# A nanobody against a TusA family sulfurtransferase

The starting design was a 126-residue nanobody (VHH), set against a TusA family sulfurtransferase from an Anaerolineae bacterium. All structures and binding outcomes here were computed predictions, not experimental measurements.

Target sequence, possibly one domain of the protein: MERKTQVETEASQSVFGANVFCDVGGKCCADGPIEEISALMRNLEPGQTLEVRATHVSVMADLGPWTRLTGNEIVQHENDRYLLRRGG

Starting nanobody: QVQLQESGGGLVMTGGSLRLSCAVSGRISSDSQIAWFRQAPGKEREFVSGMFWGKSITYSADSVKDRFTISRDKTKNTVYLQMNSLKPEDTAVYYCAASRGGGNTVKRLEKDYDYWGQGTQVTVSS

Predicted structure:
Amino acid sequence: MERKTQVETEASQSVFGANVFCDVGGKCCADGPIEEISALMRNLEPGQTLEVRATHVSVMADLGPWTRLTGNEIVQHENDRYLLRRGG
Amino acid sequence: QVQLQESGGGLVMTGGSLRLSCAVSGRISSDSQIAWFRQAPGKEREFVSGMFWGKSITYSADSVKDRFTISRDKTKNTVYLQMNSLKPEDTAVYYCAASRGGGNTVKRLEKDYDYWGQGTQVTVSS
């Protein structure tokens, strides 16, 4: 069997089955990942979900407070992945 | 200016898997979006899954978000749709589509896409 997956695919897959998946990687907050996440959340309908993969500690620390401030919700968090739900 | 060629369609059993490919030729900007749509007999074309060409952002319709994965191979200018846990209701002609660039708003409507392939048939049997 031929396996090419370790060099062929670029995008990560949602593990939570979210409506939108965004991998911000190791970007810190100064690089603008919260702004990008905010834009994606505005595109969702209430109840729809955004999964974010983020590995930088500054993004991990800010995501919870930012979600609460904007009326959204973190539904699930495992390792470097956060499942956010659009509030309404 | 952009051409899209789908491949990989075929007959598969319920519960099976299939990977569709969309070869992209021509120039496409990093903020352009590539998406898969599908059309079952007697139904309107519906959005399946899409992604930005140059960003790590993907999006999927509720009906497939747990089973289908869209991805891109940077070296082959090809977008893939990995379809797992296939059901008879996934039977359709699948189309690859591309938008012109601009903006960061995900595009889910047929009218949002400017370039289209000719489609590839996927048939899921019991």

Residues are numbered sequentially along each chain, without an antibody numbering scheme.

The nanobody's CDR2 ran alongside the target strand V20 to D23, with backbone hydrogen bonds from binder S56 to target D23 and from binder T58 to target F21. In CDR3, T105 and V106 met N43 on a target helix. The framework lay against the target's loop residues, with binder R72 forming a salt bridge to E10, and binder D62 and K65 hydrogen bonding to N19 and the backbone of G17, respectively.

Each variant was made from the best design so far, called the parent, and compared with it.

## CDR2 and the neighbouring CDR3 loop

The first variant changed I to Y at position 57 and N to M at position 104. I57, in CDR2, rested against the target's C22 and L40, while N104, in CDR3, grazed A39 and N43. The variant ranked worse and could not be placed reliably on the target. Tyrosine may have been too large for the space between strand and helix, although the methionine could also have contributed.

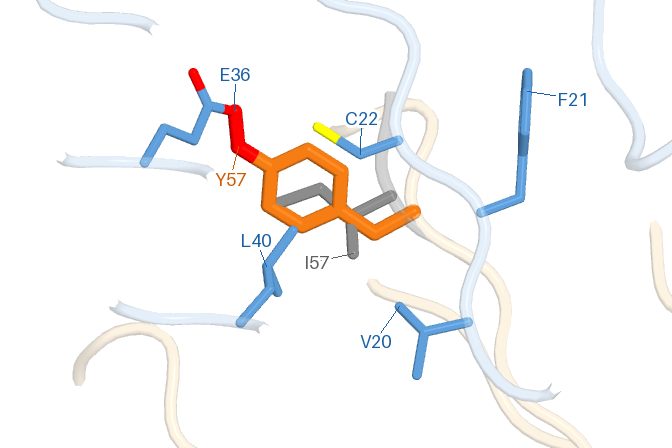
I to Y at position 57, with the old side chain in gray, the new one in orange and target residues V20, F21, C22, E36 and L40 in blue. The close-ups each come from a single predicted structure, whose polar contacts are dashed; the text counts only contacts that most of the models share.

Next came I to S at position 57 and Y to R at position 59, replacing the side chains that touched the target's C22 and L40, and its V20, respectively. Predicted affinity was lower, and the binding geometry became uncertain. A small polar residue and a charged one were probably poor partners for this nonpolar surface.

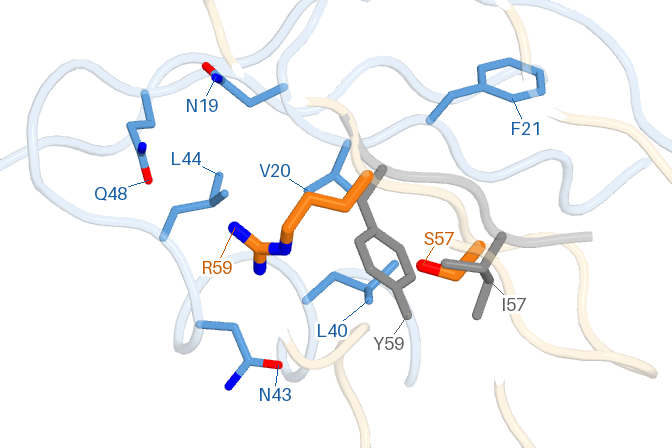
I to S at position 57 and Y to R at position 59, overlaid on the parent's pose near target V20, F21 and L40.

A third variant combined S to D at position 56 with N to G at position 104. S56 lay against the target's D23 and paired with its backbone, whereas N104 only skimmed the helix. This design was predicted to bind more weakly, with no dependable arrangement of the complex. Repulsion between the new aspartate and D23 was one possible cause, and a looser, glycine-bearing CDR3 another.

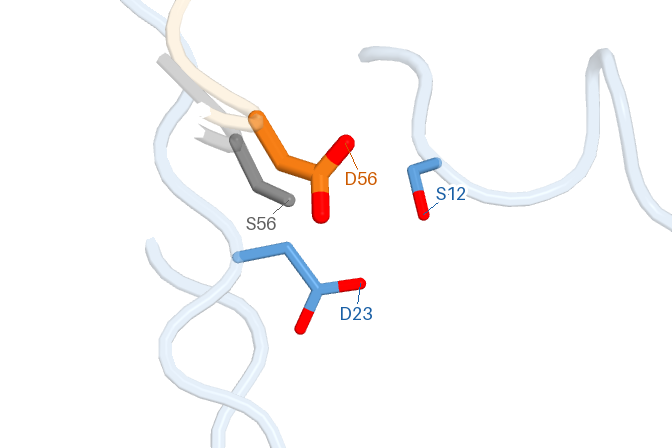
S to D at position 56, beside target S12 and D23.

The serine next to target D23 was changed again, S to F at position 56, along with R to N at position 108, a CDR3 residue that brushed the target's V20, N43 and L44. The ranking stayed about the same, and the parent was retained. F56 kept the backbone bond and the contact with D23, while N108 had no lasting partner. A backbone bond depends little on the side chain, which may explain why the ring was tolerated.

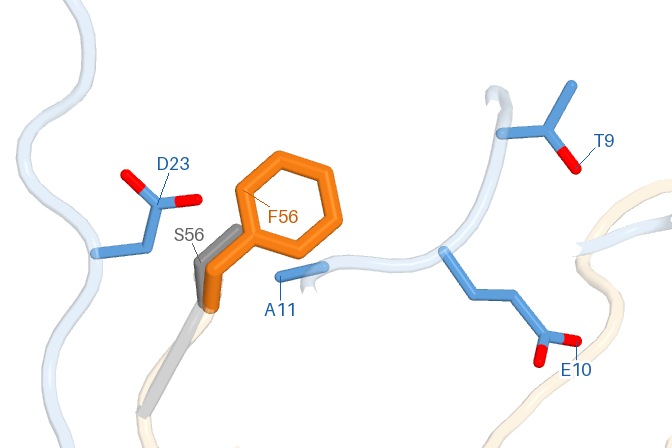
S to F at position 56, with target T9, E10, A11 and D23.

I to V at position 57 was then paired with R to M at position 108. The isoleucine bridged target C22 and L40, and the arginine made its glancing contacts with V20, N43 and L44. The pair ranked worse and gave no trustworthy model of the complex. Valine, one carbon shorter, may have underfilled the site, but its effect could not be separated from the loss of the arginine.

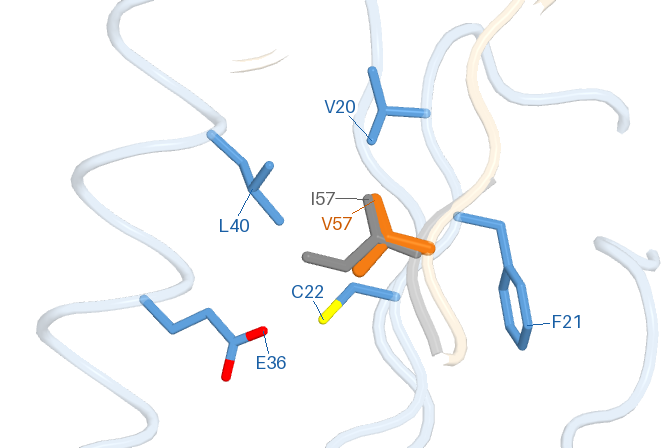
I to V at position 57, near target V20, C22 and L40.

The following variant carried T to V at position 58 and N to Y at position 104. T58 paired with the backbone of target F21, and N104 lay lightly on A39 and N43. The variant was predicted to bind more tightly and became the parent. V58 kept the backbone bond and added nonpolar contact with F21. Y104 lay across the target's E36 and A39, hydrogen bonded to E36 and made a backbone hydrogen bond to N43. These gains apparently outweighed the loss of contacts from binder S60 and K65 to target N19, though the share due to each change was unknown.

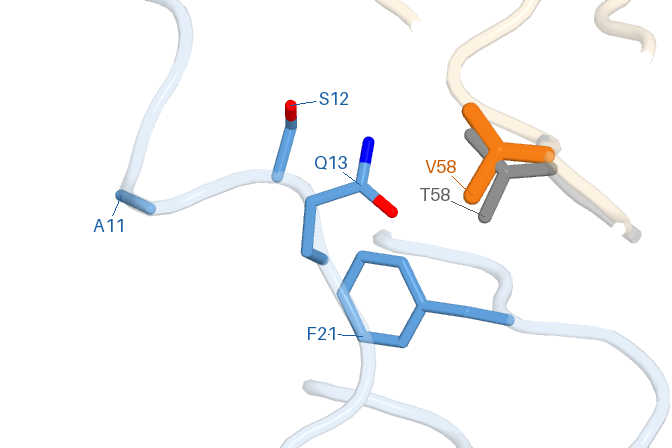
T to V at position 58, with target A11, S12, Q13 and F21.

## Between the target's strand and helix

In this parent, binder V106 just reached the target's L40. Changing V to S at position 106 lowered the predicted affinity. The serine made no persistent contact, and binder Y104 lost its hydrogen bond to target E36. A nonpolar side chain here may have helped seat the neighbouring part of the loop.

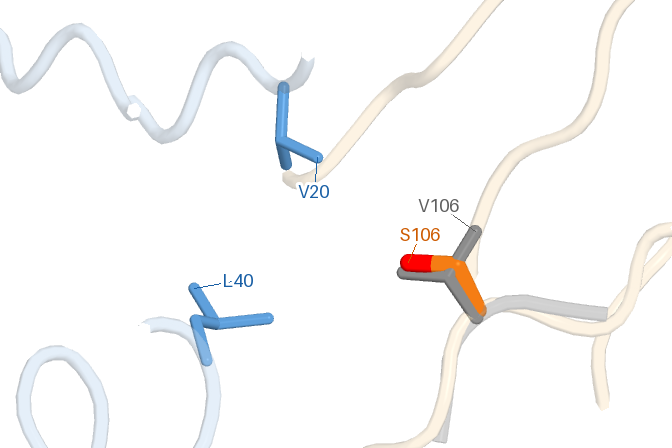
V to S at position 106, near target V20 and L40.

Another single change, V to G at position 58, removed the side chain lying against target F21. The variant ranked worse, and its position on the target was unresolved. Glycine can still form backbone bonds, but it offers no side chain and favors strand geometry much less than valine or threonine, so it probably weakened the pairing.

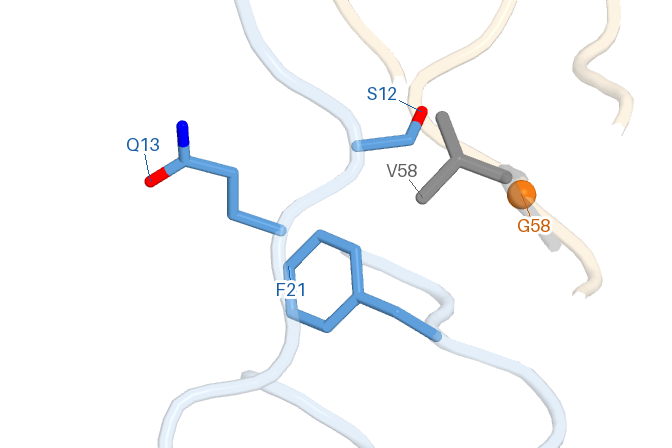
V to G at position 58, with target S12, Q13 and F21.

I to L at position 57 was tested with Y to N at position 104. The isoleucine touched target C22 and L40, and the tyrosine engaged E36, A39 and N43. Predicted affinity fell sharply, and no reliable binding mode emerged. Losing the ring probably cost contact with the helix, and leucine, which branches differently from isoleucine, may have fitted the strand less well.

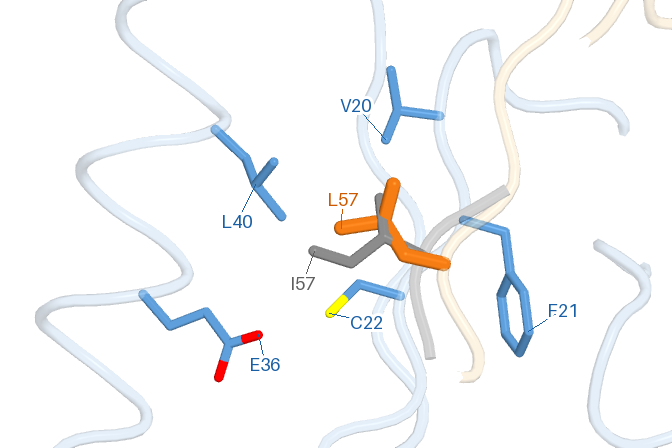
I to L at position 57, near target V20, C22 and L40.

R to L at position 108 replaced a residue that by now only skirted the target's N19 and V20. This variant was predicted to bind far more weakly and had no convincing placement. Such faint contacts did not explain so large an effect, particularly as asparagine had been tolerated here in an earlier pair.

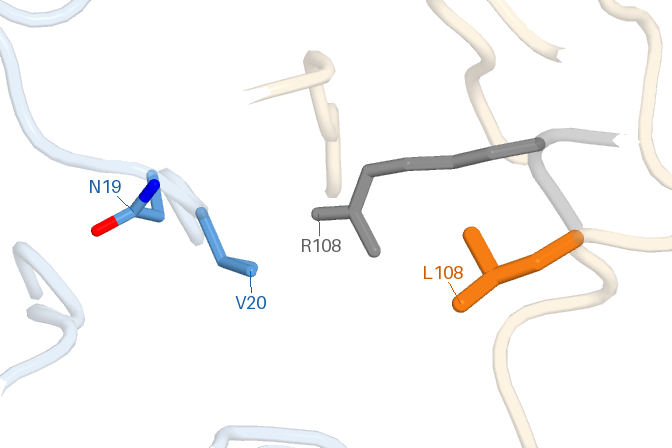
R to L at position 108, beside target N19 and V20.

Two CDR3 changes followed, V to P at position 106 and R to N at position 108. The valine had grazed target L40, and the arginine N19 and V20. Together the changes ranked worse. P106 made firmer contact with L40, but N108 found no regular partner and binder Y104 again lost its bond to target E36. Proline's constrained backbone may have shifted the loop, although neither change was tested alone.

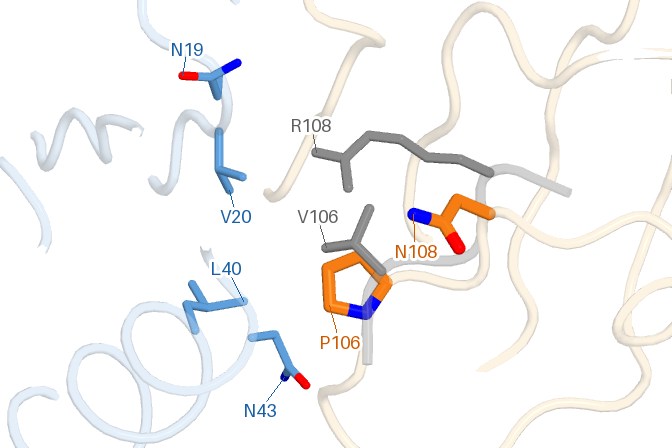
V to P at position 106 and R to N at position 108, with target N19, V20, L40 and N43.

The same valine, at the edge of target L40, was next changed alone, V to L at position 106. Predicted affinity was higher, and this variant became the parent. L106 nestled against the target's V20 and N43 and made a backbone hydrogen bond to N43. Its longer nonpolar side chain appeared to span the gap between helix and strand.

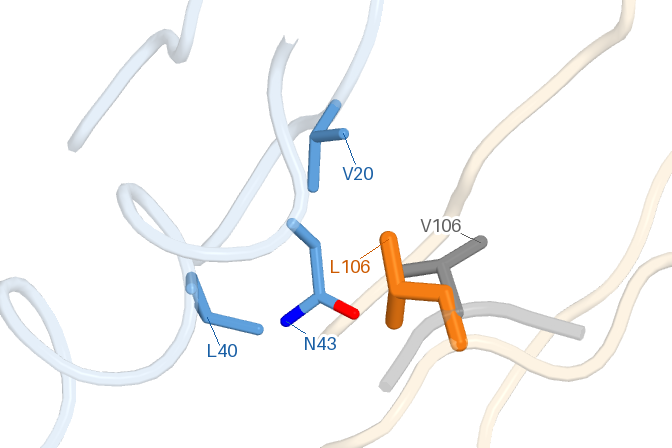
V to L at position 106, among target V20, L40 and N43.

## The helix face and the ends of the paired strand

One variant joined Y to L at position 104 with L to T at position 106. Y104 covered target E36 and A39 and hydrogen bonded to E36 and N43, while L106 reached V20 and N43. The design ranked far worse. L104 still touched E36 and A39 but made neither hydrogen bond, and T106 only brushed N43. A hydrogen bond that the parent made from binder S56 to target E10 also disappeared. Weakening two neighbouring anchors at once probably accounted for the size of the drop.

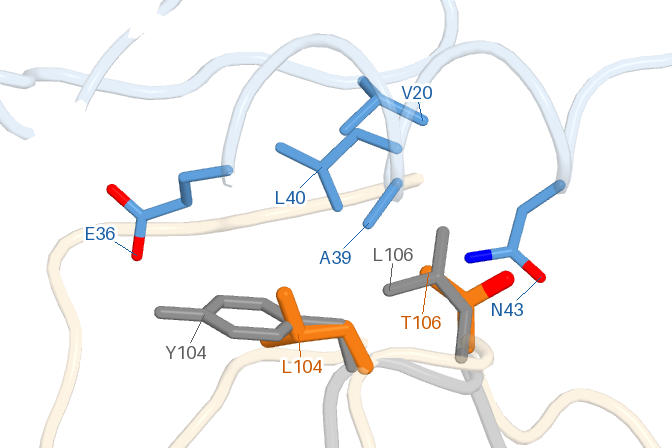
Y to L at position 104 and L to T at position 106, with target V20, E36, A39, L40 and N43.

Y to N at position 104 was then made alone, replacing the residue that engaged target E36, A39 and N43. The variant was predicted to bind more weakly. N104 kept only a marginal contact with N43, and the bond from binder S56 to target E10 was lost. Binder L106 gained contact with target L40, and binder R108 bonded to the backbone of N43, without making up the difference. This isolated the tyrosine's value, which probably lay in its reach along the helix.

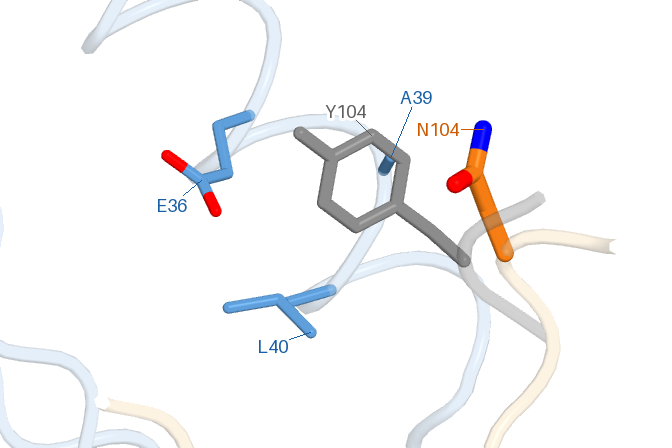
Y to N at position 104, facing target E36, A39 and L40.

Y to L at position 104 was also combined with T to Q at position 105. The tyrosine lay along the helix as before, and T105 had slight contact with target N43. The predicted affinity was lower. Q105 hydrogen bonded to N43 and L104 touched E36 and A39, but the tyrosine's hydrogen bonds were gone, as was that from binder S56 to target E10. Nonpolar contact and a new polar bond next door seemed insufficient to replace a ring bearing a hydroxyl.

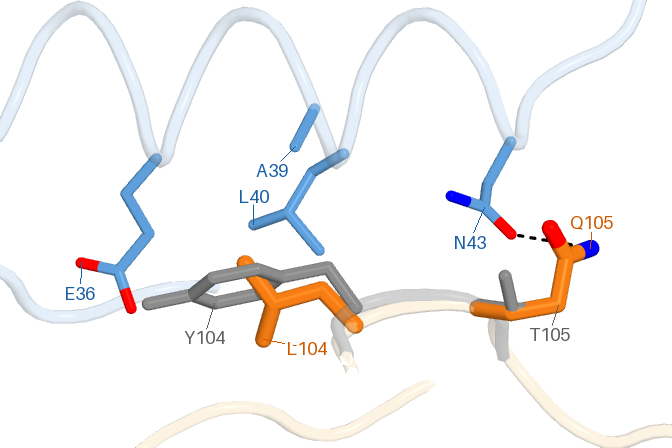
Y to L at position 104 and T to Q at position 105, with target E36, A39, L40 and N43.

A further variant had S to F at position 56 and Y to R at position 104. S56 bonded to target E10 and the backbone of D23, and Y104 held E36, A39 and N43. The variant ranked much worse. F56 kept the backbone pairing and touched the target's A11, S12 and D23, but could not bond to E10. R104 retained only the backbone bond to N43 and, despite its charge, formed no salt bridge with E36. Since F56 had been tolerated earlier, the arginine was the likelier cause, though the parents differed.

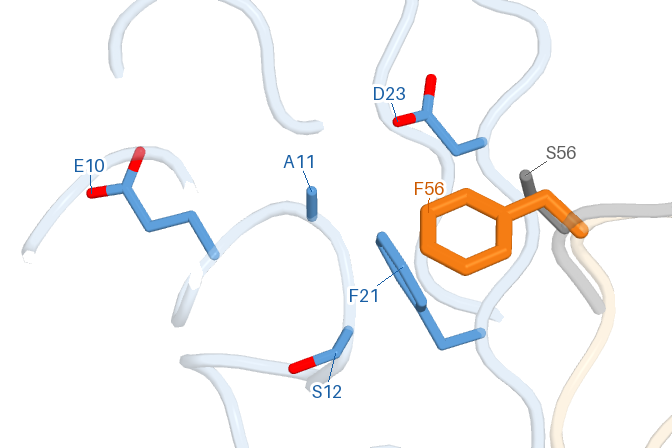
S to F at position 56, with target E10, A11, S12, F21 and D23.

Y to W at position 59 was paired with L to Y at position 109. Y59 leaned on target V20, while L109, in CDR3, had no consistent contact with the target. The variant was predicted to bind more tightly and replaced the parent. W59 stayed on V20, Y109 remained without a partner, and binder L106 gained contact with target L40. The larger ring may have covered V20 better, or Y109 may have adjusted the loop, but the contacts did not settle the question.

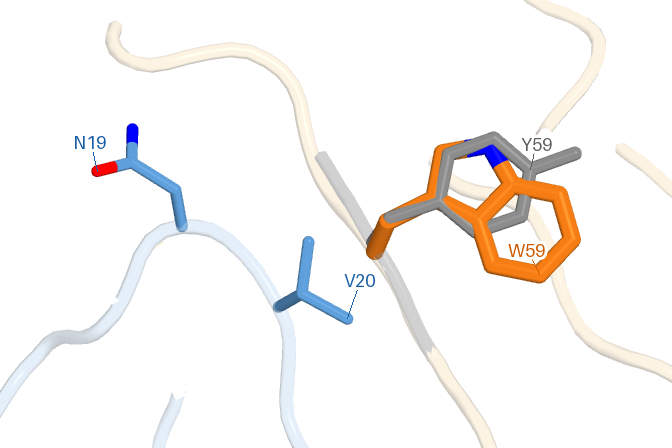
Y to W at position 59, beside target N19 and V20.

## The interface as a whole

That last variant was the best overall. It carried V58, W59, Y104, L106 and Y109 and ranked far better than the starting design, with a modelled interface of moderate confidence.

Final nanobody: QVQLQESGGGLVMTGGSLRLSCAVSGRISSDSQIAWFRQAPGKEREFVSGMFWGKSIVWSADSVKDRFTISRDKTKNTVYLQMNSLKPEDTAVYYCAASRGGGYTLKRYEKDYDYWGQGTQVTVSS

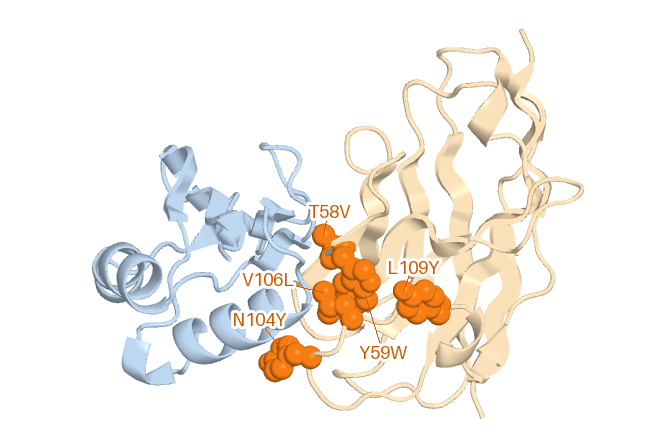
The final complex, with the target in pale blue, the binder in pale orange and the side chains that differ from the start as orange spheres.

The predictions favored a binder that paired its CDR2 backbone with the target's F21 and D23 and covered the adjacent nonpolar surface. This meant isoleucine at position 57 against C22 and L40, a small branched residue at 58 against F21, and an aromatic ring at 59 against V20. Every variant that replaced I57 ranked worse, although each carried a second change. Binder S56, D62, K65 and R72 supplied polar contacts around this core.

On the helix, the predictions favored tyrosine at position 104, lying over the target's E36, A39 and L40 and bonding to E36, and leucine at 106, reaching V20, L40 and N43. They argued against glycine at 58, a small polar residue at 106, asparagine at 104 and leucine in place of R108. Less directly, they also disfavored leucine or arginine at 104 and an acidic residue beside the target's D23.